The target was a Hedgehog N-terminal signalling domain-containing protein from unclassified Microviridae.

Target sequence: MYTVQFKDGVPTNTLENVMRMYMYILSYIHFTIFNKYMVITSTTDGKHGRNSLHYKGLAIDIRTKDKSAMQVNQFVNFVKFHFDKTLDVVLEKDHIHVEYDPK

Starting nanobody, numbered sequentially along the chain: QVQLQESGGGLVQAGGSLRLSCAASERLTHFFGMGWFRQAPGREREFLAQINLLNGRTYYAESVKDRTTISRDNAKNTVYLEMNNLNADDTGIYFCAAKLLESGSVEGGYDYWGQGTQVTVSS

Here is the predicted structure of the unmutated complex.
């Protein structure tokens, strides 16, 4: 059983396989840092910019409201450090945005 | 390249204690974990302890867990090993190692290794 949870109404099966693979890797890192299940607040749903990778199943938003700023920064920095060639990670006001955009 | 440098080895009397340090050339928070191993002459390398650098959880080899402590100081980029009640079987070269990402095994998957520090326990 994976430790990923989805906010009500978020599509759970619209991610491209590569983004789903990263989601599970991120969920393990998330649980290690926060000792909490990762909650996905957006996949292909919601209102994003016209060319958003969310609409292509290549991005996820991760809930931050239940977490300390220190641990959120730890998560963001660890993911950026290890996946800088394949993932873009952006800390936003109320979530962490992660997208698959390989260089 | 990550560099790890052990220090604190030397000659110790039986029944005494050791305190080893491992200084990393990068922030400890870049690693999933760091651990200590040792190798006695003619023997295979032996896992002693690991600390998870993301959450601070520690793991110990059963043979030494009752007398061993692994700890860290993130500000100094340093991990420590303390071991008490030393005996002749504790003689060997002690290595620190760092794991960039989890490998499914506490004892395996270490990517970087120090050169080691000699500990000799006099009987």
């Amino acid at each position: 059983m994976y430790t990923v949870q989805f906010k009500d109404g978020v599509p759970t099966n619209t991610l491209e396989n590569v983004m789903r693979m990263y989601m599970y890797i991120l969920s393990y890192i998330h649980f290690t840092i926060f000792n909490k299940y990762m909650v996905i607040t957006s996949t292909t749903d919601g209102k994003h910019g016209r060319n958003s990778l969310h609409y292509k199943g290549l991005a996820i938003d991760i809930r931050t409201k239940d977490k300390s700023a220190m641990q959120v920064n730890q998560f963001v920095n660890f993911v950026k450090f290890h996946f800088d060639k394949t993932l873009d990670v952006v800390l936003e006001k109320d979530h962490i945005h992660v997208e698959y955009d390989p260089k | 390249q990550v560099q790890l440098q052990e220090s604190g080895g030397g000659l110790v009397q039986a029944g005494g204690s050791l305190r080893l340090s491992c200084a990393a050339s990068e922030r400890l928070t870049h690693f999933f974990g760091m651990g200590w191993f040792r190798q006695a002459p003619g023997r295979e390398r032996e896992f002693l302890a690991q600390i998870n650098l993301l959450n601070g959880r520690t793991y110990y080899a059963e043979s030494v867990k009752d007398r061993t402590t692994i700890s860290r100081d993130n500000a100094k980029n340093t991990v420590y090993l303390e071991m008490n009640n030393l005996n002749a079987d504790d003689t060997g070269i002690y290595f620190c190692a760092a794991k960039l990402l989890e490998s499914g095994s506490v004892e395996g998957g270490y990517d970087y290794w120090g050169q080691g520090t000699q500990v000799t326990v006099s009987s």

However plausible, all the structures and binding effects here were computed, not measured.

## Step 1: Across the three loops

H30→T + F32→I + L54→M + L101→M made predicted binding weaker. Originally, the binder's H30 lay against target F81, F32 against Y28 and T32, L54 against T32, I33 and F78, and L101 against F78 and H82. The variant could not be placed reliably, and no single replacement could be blamed. The starting design remained the incumbent, the best so far.

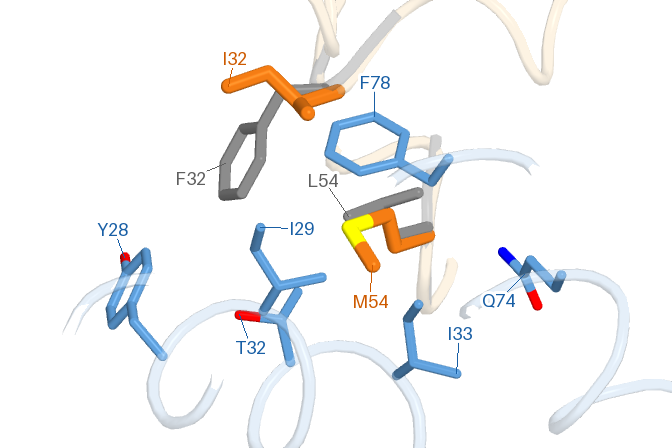
L54→M and F32→I overlaid on the earlier pose near target Y28, T32, I33 and F78, with old side chains gray, new ones orange and target residues blue. These views use one predicted model apiece and draw its polar contacts as dashes; some don't hold up in repeat predictions, and the text doesn't count them.

## Step 2: Arginine at 101

Our model estimated that L101→R diminished binding. This CDR3 leucine had rested on the target's F78 and H82, and with arginine no dependable pose emerged. A long, charged side chain probably suited that largely nonpolar spot poorly in this loop, so leucine stayed.

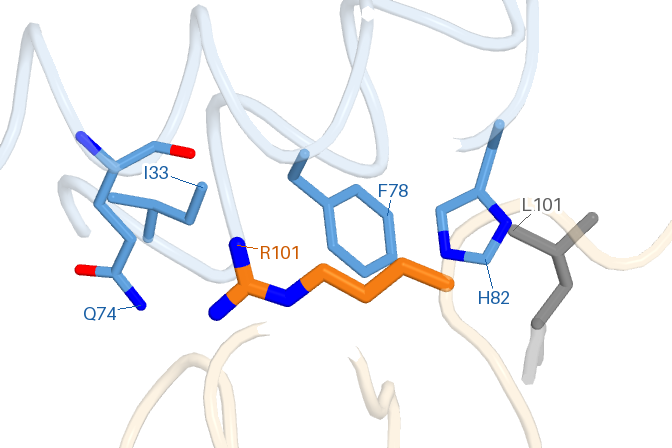
L101→R overlaid on the earlier pose near target F78 and H82.

## Step 3: Glycines, proline and aspartate

Against the incumbent, H30→G + L100→G + S103→P + S105→D came out worse in prediction and was dropped. Binder H30 and L100 had each hydrogen-bonded through their backbones to target H82, while neither serine had a lasting contact. The new pose was uncertain. Glycine removes side-chain packing and loosens loops, which may have mattered, though the effects were not separated.

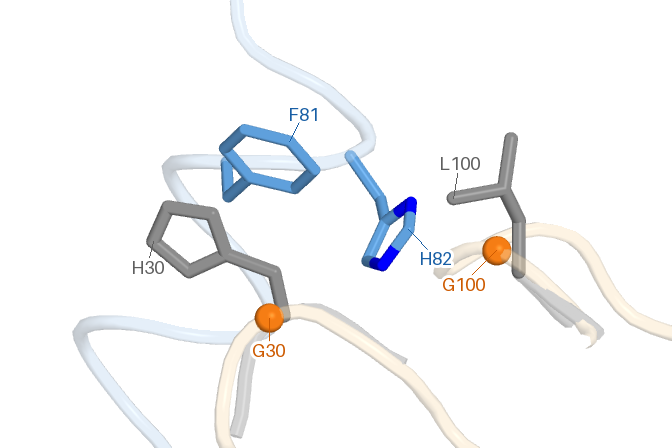
H30→G and L100→G overlaid on the earlier pose near target F81 and H82.

## Step 4: Valine at 29

Here T29→V kept predicted binding about steady. Both side chains only grazed the target's F78, so exchanging a hydroxyl for a methyl at this CDR1 position apparently mattered little. Threonine was retained.

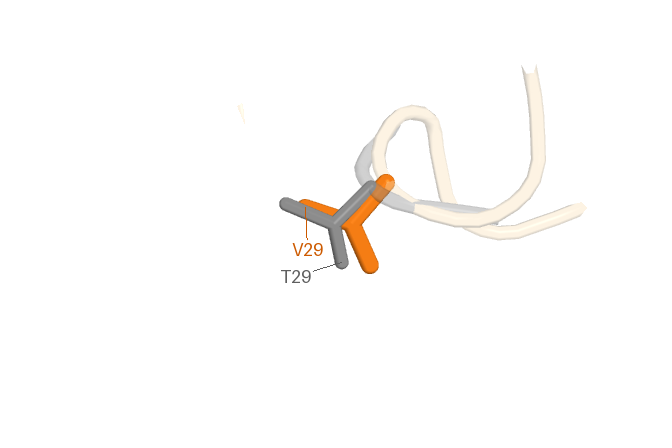
T29→V, with no target residue close enough to be drawn.

## Step 5: Leucine at 102

The E102→L variant was predicted to bind more tightly than the incumbent, and it took over. Leucine leaned on target Y28 as glutamate had, and the binder's neighbouring L101 gained contact with target F83. An uncharged side chain probably sat more comfortably against this hydrophobic stretch of helix.

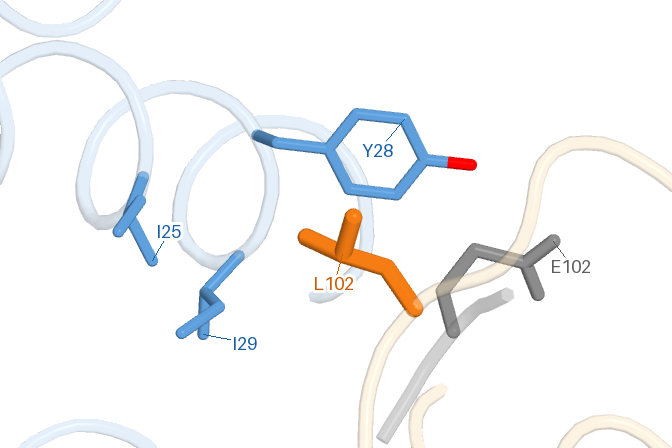
E102→L beside target I25, Y28 and I29.

## Step 6: Phenylalanine at 102

The binder was next changed by L102→F, and the predicted result was enhanced binding. Where leucine had reached only the target's Y28, the ring also met I25 and I29. Covering more nonpolar surface plausibly explained the gain, and F102 was carried forward.

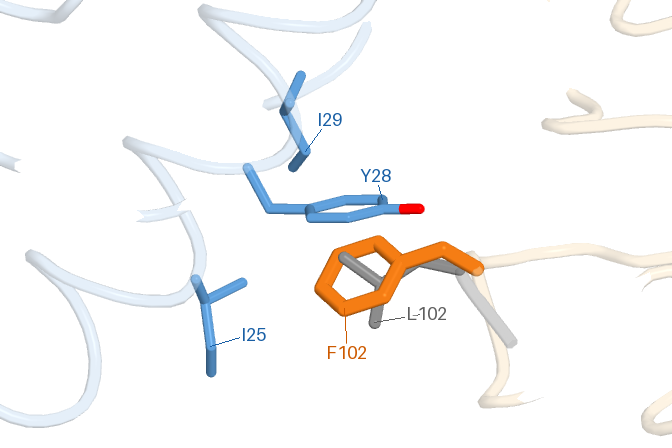
L102→F beside target I25, Y28 and I29.

## Step 7: CDR1 and CDR2

E26→Q + F32→D + L54→F + N55→T made predicted binding much weaker, leaving no trustworthy pose and the incumbent in place. Binder E26 had only brushed target F81, but F32, L54 and N55 had all pressed on target T32, with N55 also hydrogen-bonding to its backbone. Putting a charge in place of the ring at 32, or crowding the site at 54, could each have been costly.

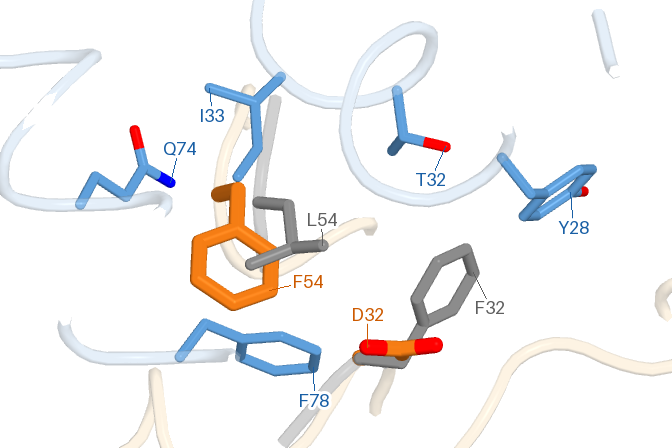
L54→F and F32→D overlaid on the earlier pose near target Y28, T32, I33 and F78.

## Step 8: Positions 100 and 101

We estimated that L100→W + L101→R sharply diminished binding, and the pair was set aside. The two leucines had together covered target F78, H82 and F83, with a backbone hydrogen bond from L100 to H82. The variant had no clear placement, perhaps because this version of CDR3 could not accommodate the added bulk and charge.

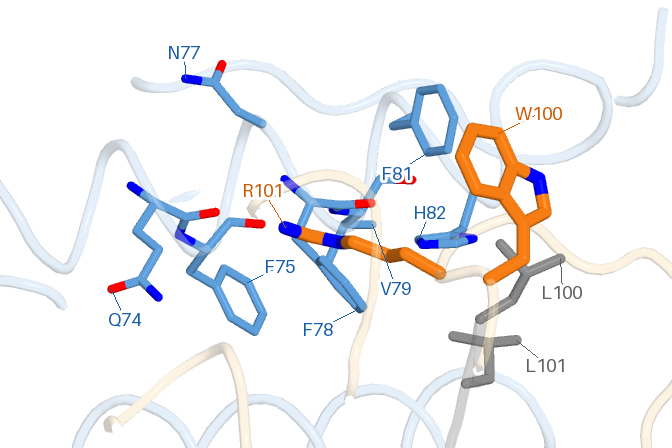
L101→R and L100→W overlaid on the earlier pose near target F78, F81 and H82.

## Step 9: Arginine beside F102

Compared with the incumbent, L101→R alone was predicted to be far worse. Leucine had nestled against target F78, H82 and F83, whereas the arginine variant had no settled pose. Tryptophan was therefore not needed for a large loss, and L101 remained.

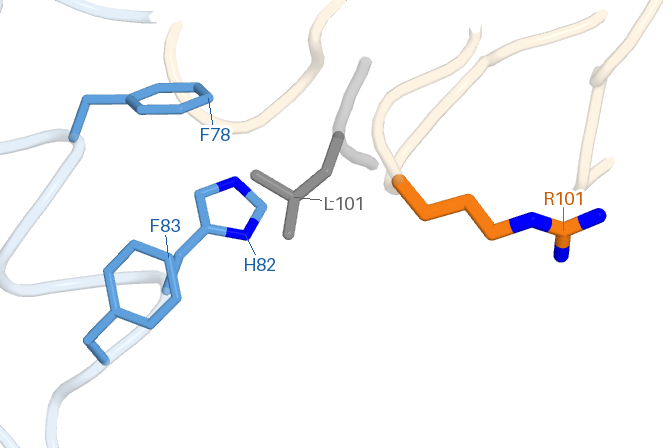
L101→R beside target F78, H82 and F83.

## Step 10: Positions 31 and 103

Here F31→I + S103→P raised predicted binding, giving a new incumbent. Binder position 31 only skimmed target F78 either way, but proline settled on target Y28, where serine had made no stable contact. Binder E26 also gained packing on target F81, while L100 lost its packing on H82. Proline may have helped by stiffening CDR3 and adding nonpolar contact, although neither replacement was tested alone.

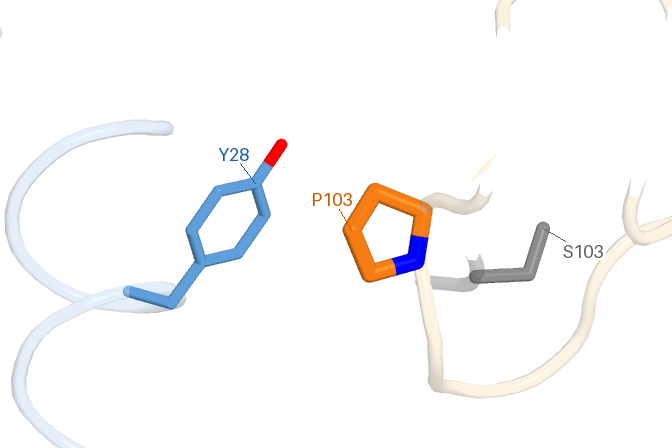
S103→P beside target Y28.

## Step 11: Arginine with P103 present

The L101→R variant was expected to bind far less tightly than the new incumbent. Arginine made no lasting contact, giving up leucine's hold on target F78, H82 and F83. Binder N55 and L100 regained packing on target T32 and H82, respectively, but this apparently could not compensate, and leucine was kept.

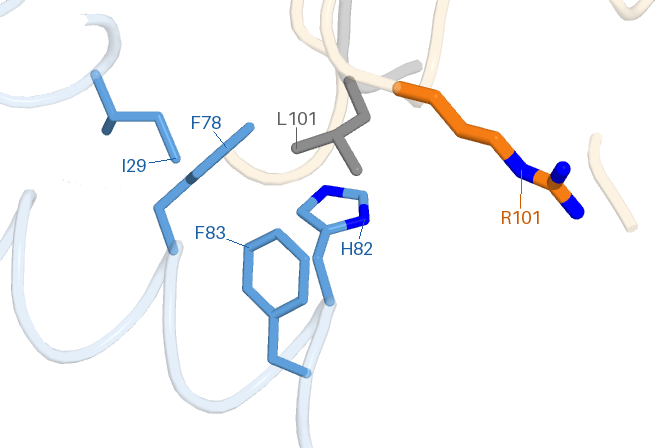
L101→R near target I29, F78, H82 and F83.

## Step 12: Tryptophan at 100

The next change was L100→W, and a severe impairment of binding was predicted. Leucine's backbone had hydrogen-bonded to target H82, while the variant could not be positioned with confidence. The large indole may not have fitted with these loop neighbours, and it was not adopted.

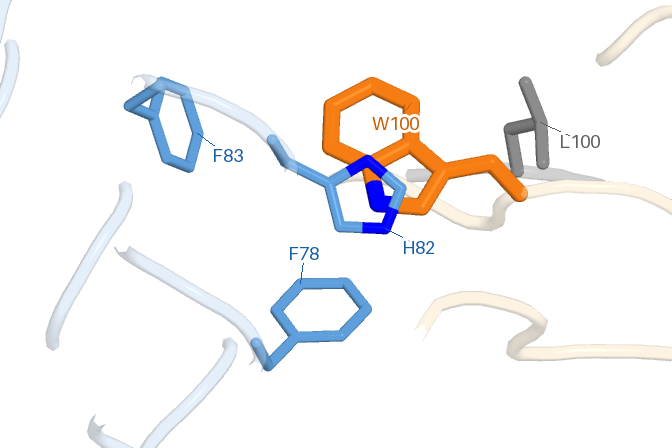
L100→W near target F78, H82 and F83.

## Step 13: Tryptophan at 30

H30→W made predicted binding much weaker, so histidine stayed. It had lain against target F81, with its backbone bonded to H82. The variant's pose was unresolved, possibly because a rigid double ring was too bulky there.

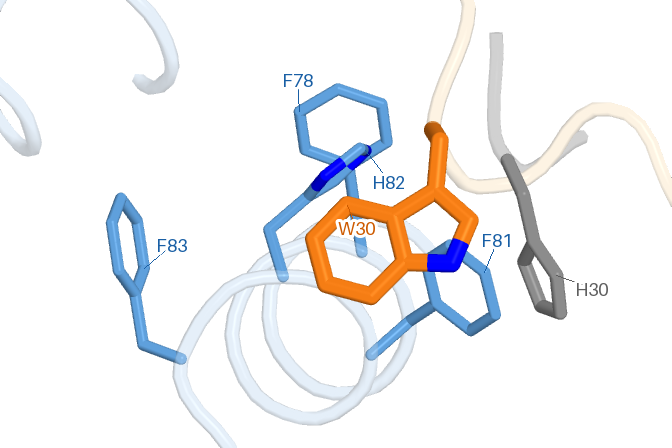
H30→W overlaid on the earlier pose near target F81 and H82.

## Step 14: Position 30 with CDR3

Our model estimated that H30→M + L100→W + L101→R + F102→P boosted binding, and this variant became the incumbent. Methionine preserved histidine's contacts and also reached target N77. W100 traded the backbone hydrogen bond for packing on target F81 and H82. R101 left F78 but lay along H82 and F83, hydrogen-bonding to the H82 backbone.

Binder F102 had by then only grazed target I25, whereas proline met Y28, I29 and F78. Binder P103 moved from Y28 to I25, and R57 gained a hydrogen bond to target N35.

Tryptophan and arginine had each lowered predicted binding alone, and also as a pair. Perhaps consecutive prolines reshaped CDR3, with P102 covering F78 and freeing arginine to bond elsewhere. Methionine could also have contributed, so the credit belonged to the combination.

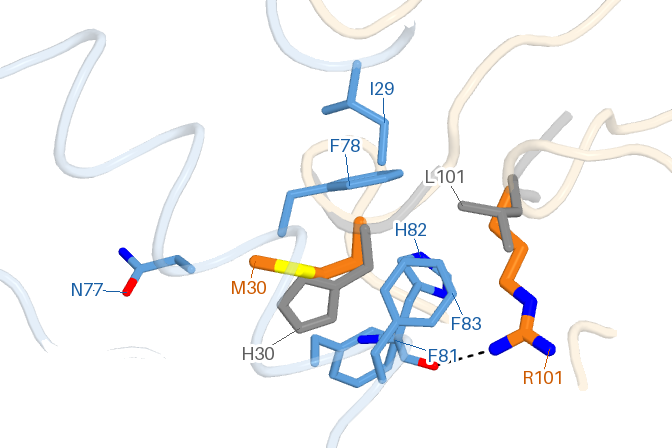
L101→R and H30→M near target N77, F78, F81, H82 and F83.

## Step 15: Positions 30, 57, 100 and 101

Set against that incumbent, M30→N + R57→N + W100→L + R101→F was predicted to be far worse and was discarded. Binder position 30 lost target N77, position 57 lost its bond to N35, and P103 lost I25. L100 recovered its backbone bond to H82 but did not reach F81. F101 still touched H82 and F83, yet could not supply arginine's hydrogen bond. These losses probably added up.

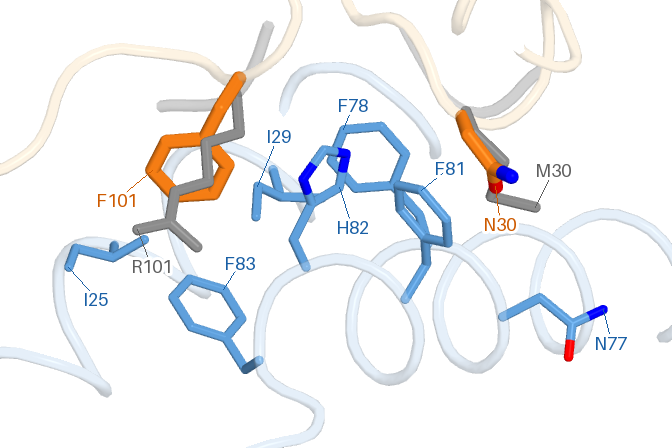
M30→N and R101→F near target N77, F81, H82 and F83.

## Step 16: Threonine at 32

Here F32→T lowered predicted binding steeply, and no reliable pose remained. The binder's phenylalanine had bridged target Y28, T32 and F78, a span that small, polar threonine probably could not fill. The ring was retained.

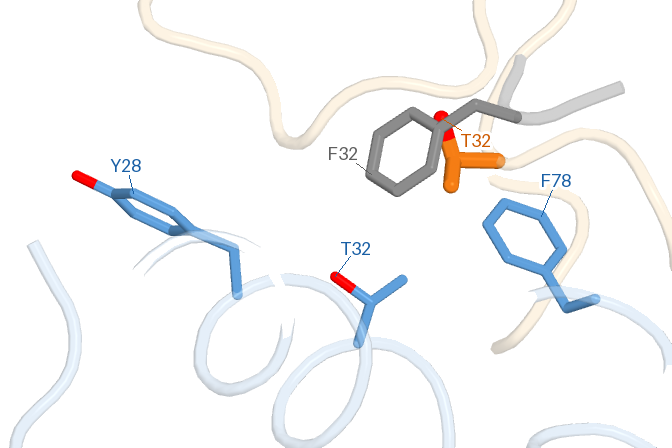
F32→T beside target Y28, T32 and F78.

## Step 17: CDR1 with position 101

The T29→L + M30→V + F32→L + R101→D variant was predicted to bind far less tightly than the incumbent, which stood. Its placement was uncertain. Binder T29 had been peripheral, but the other replacements shortened the side chain facing target N77 and F81, removed the ring facing Y28, and reversed the charge beside H82. Any of these might have contributed.

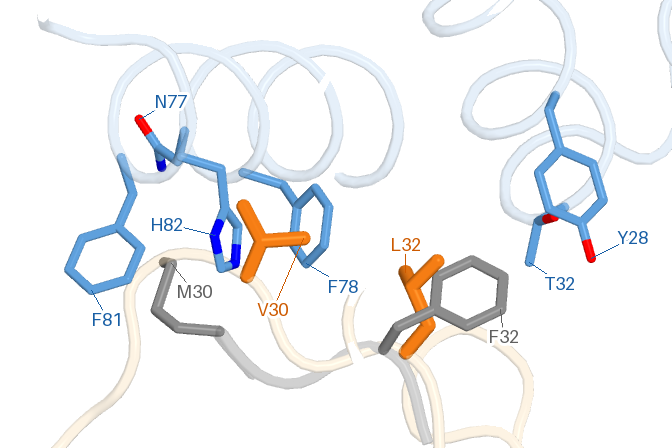
M30→V and F32→L overlaid on the earlier pose near target Y28, T32, N77 and F81.

## The resulting design

The best design came from step 14 and carried H30→M + F31→I + L100→W + L101→R + E102→P + S103→P. It was predicted to bind far better than the start, with a confidently modelled interface.

Final sequence: QVQLQESGGGLVQAGGSLRLSCAASERLTMIFGMGWFRQAPGREREFLAQINLLNGRTYYAESVKDRTTISRDNAKNTVYLEMNNLNADDTGIYFCAAKWRPPGSVEGGYDYWGQGTQVTVSS

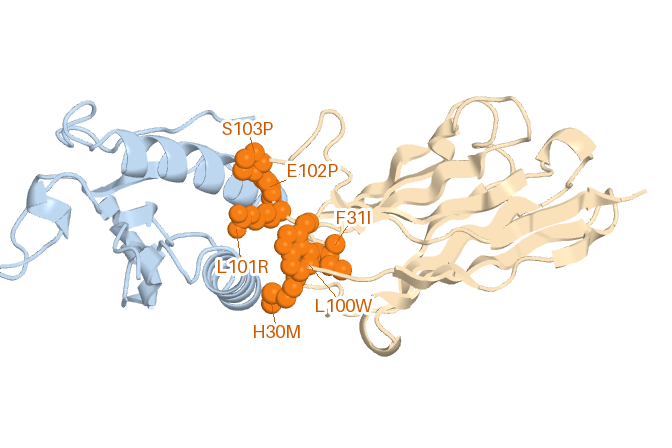
The whole final complex, with the target pale blue, the binder pale orange and side chains differing from the start as orange spheres.

The predictions favored nonpolar cover over the target's helical I25, Y28, I29, T32, I33, F78 and F81. In the binder, that meant an aromatic ring at 32, leucine at 54, flexible methionine at 30, and uncharged, nonpolar residues at 102 and 103, ultimately both proline. Hydrogen bonds completed the site, from binder positions 30 and 101 to target H82, 54 to Q74, 55 to T32 and 57 to N35.

The predictions argued against shrinking F32, placing tryptophan at 30 or keeping glutamate at 102. They favored W100 and R101 only in the company of M30 and P102, and without those partners, leucine was preferred at both 100 and 101.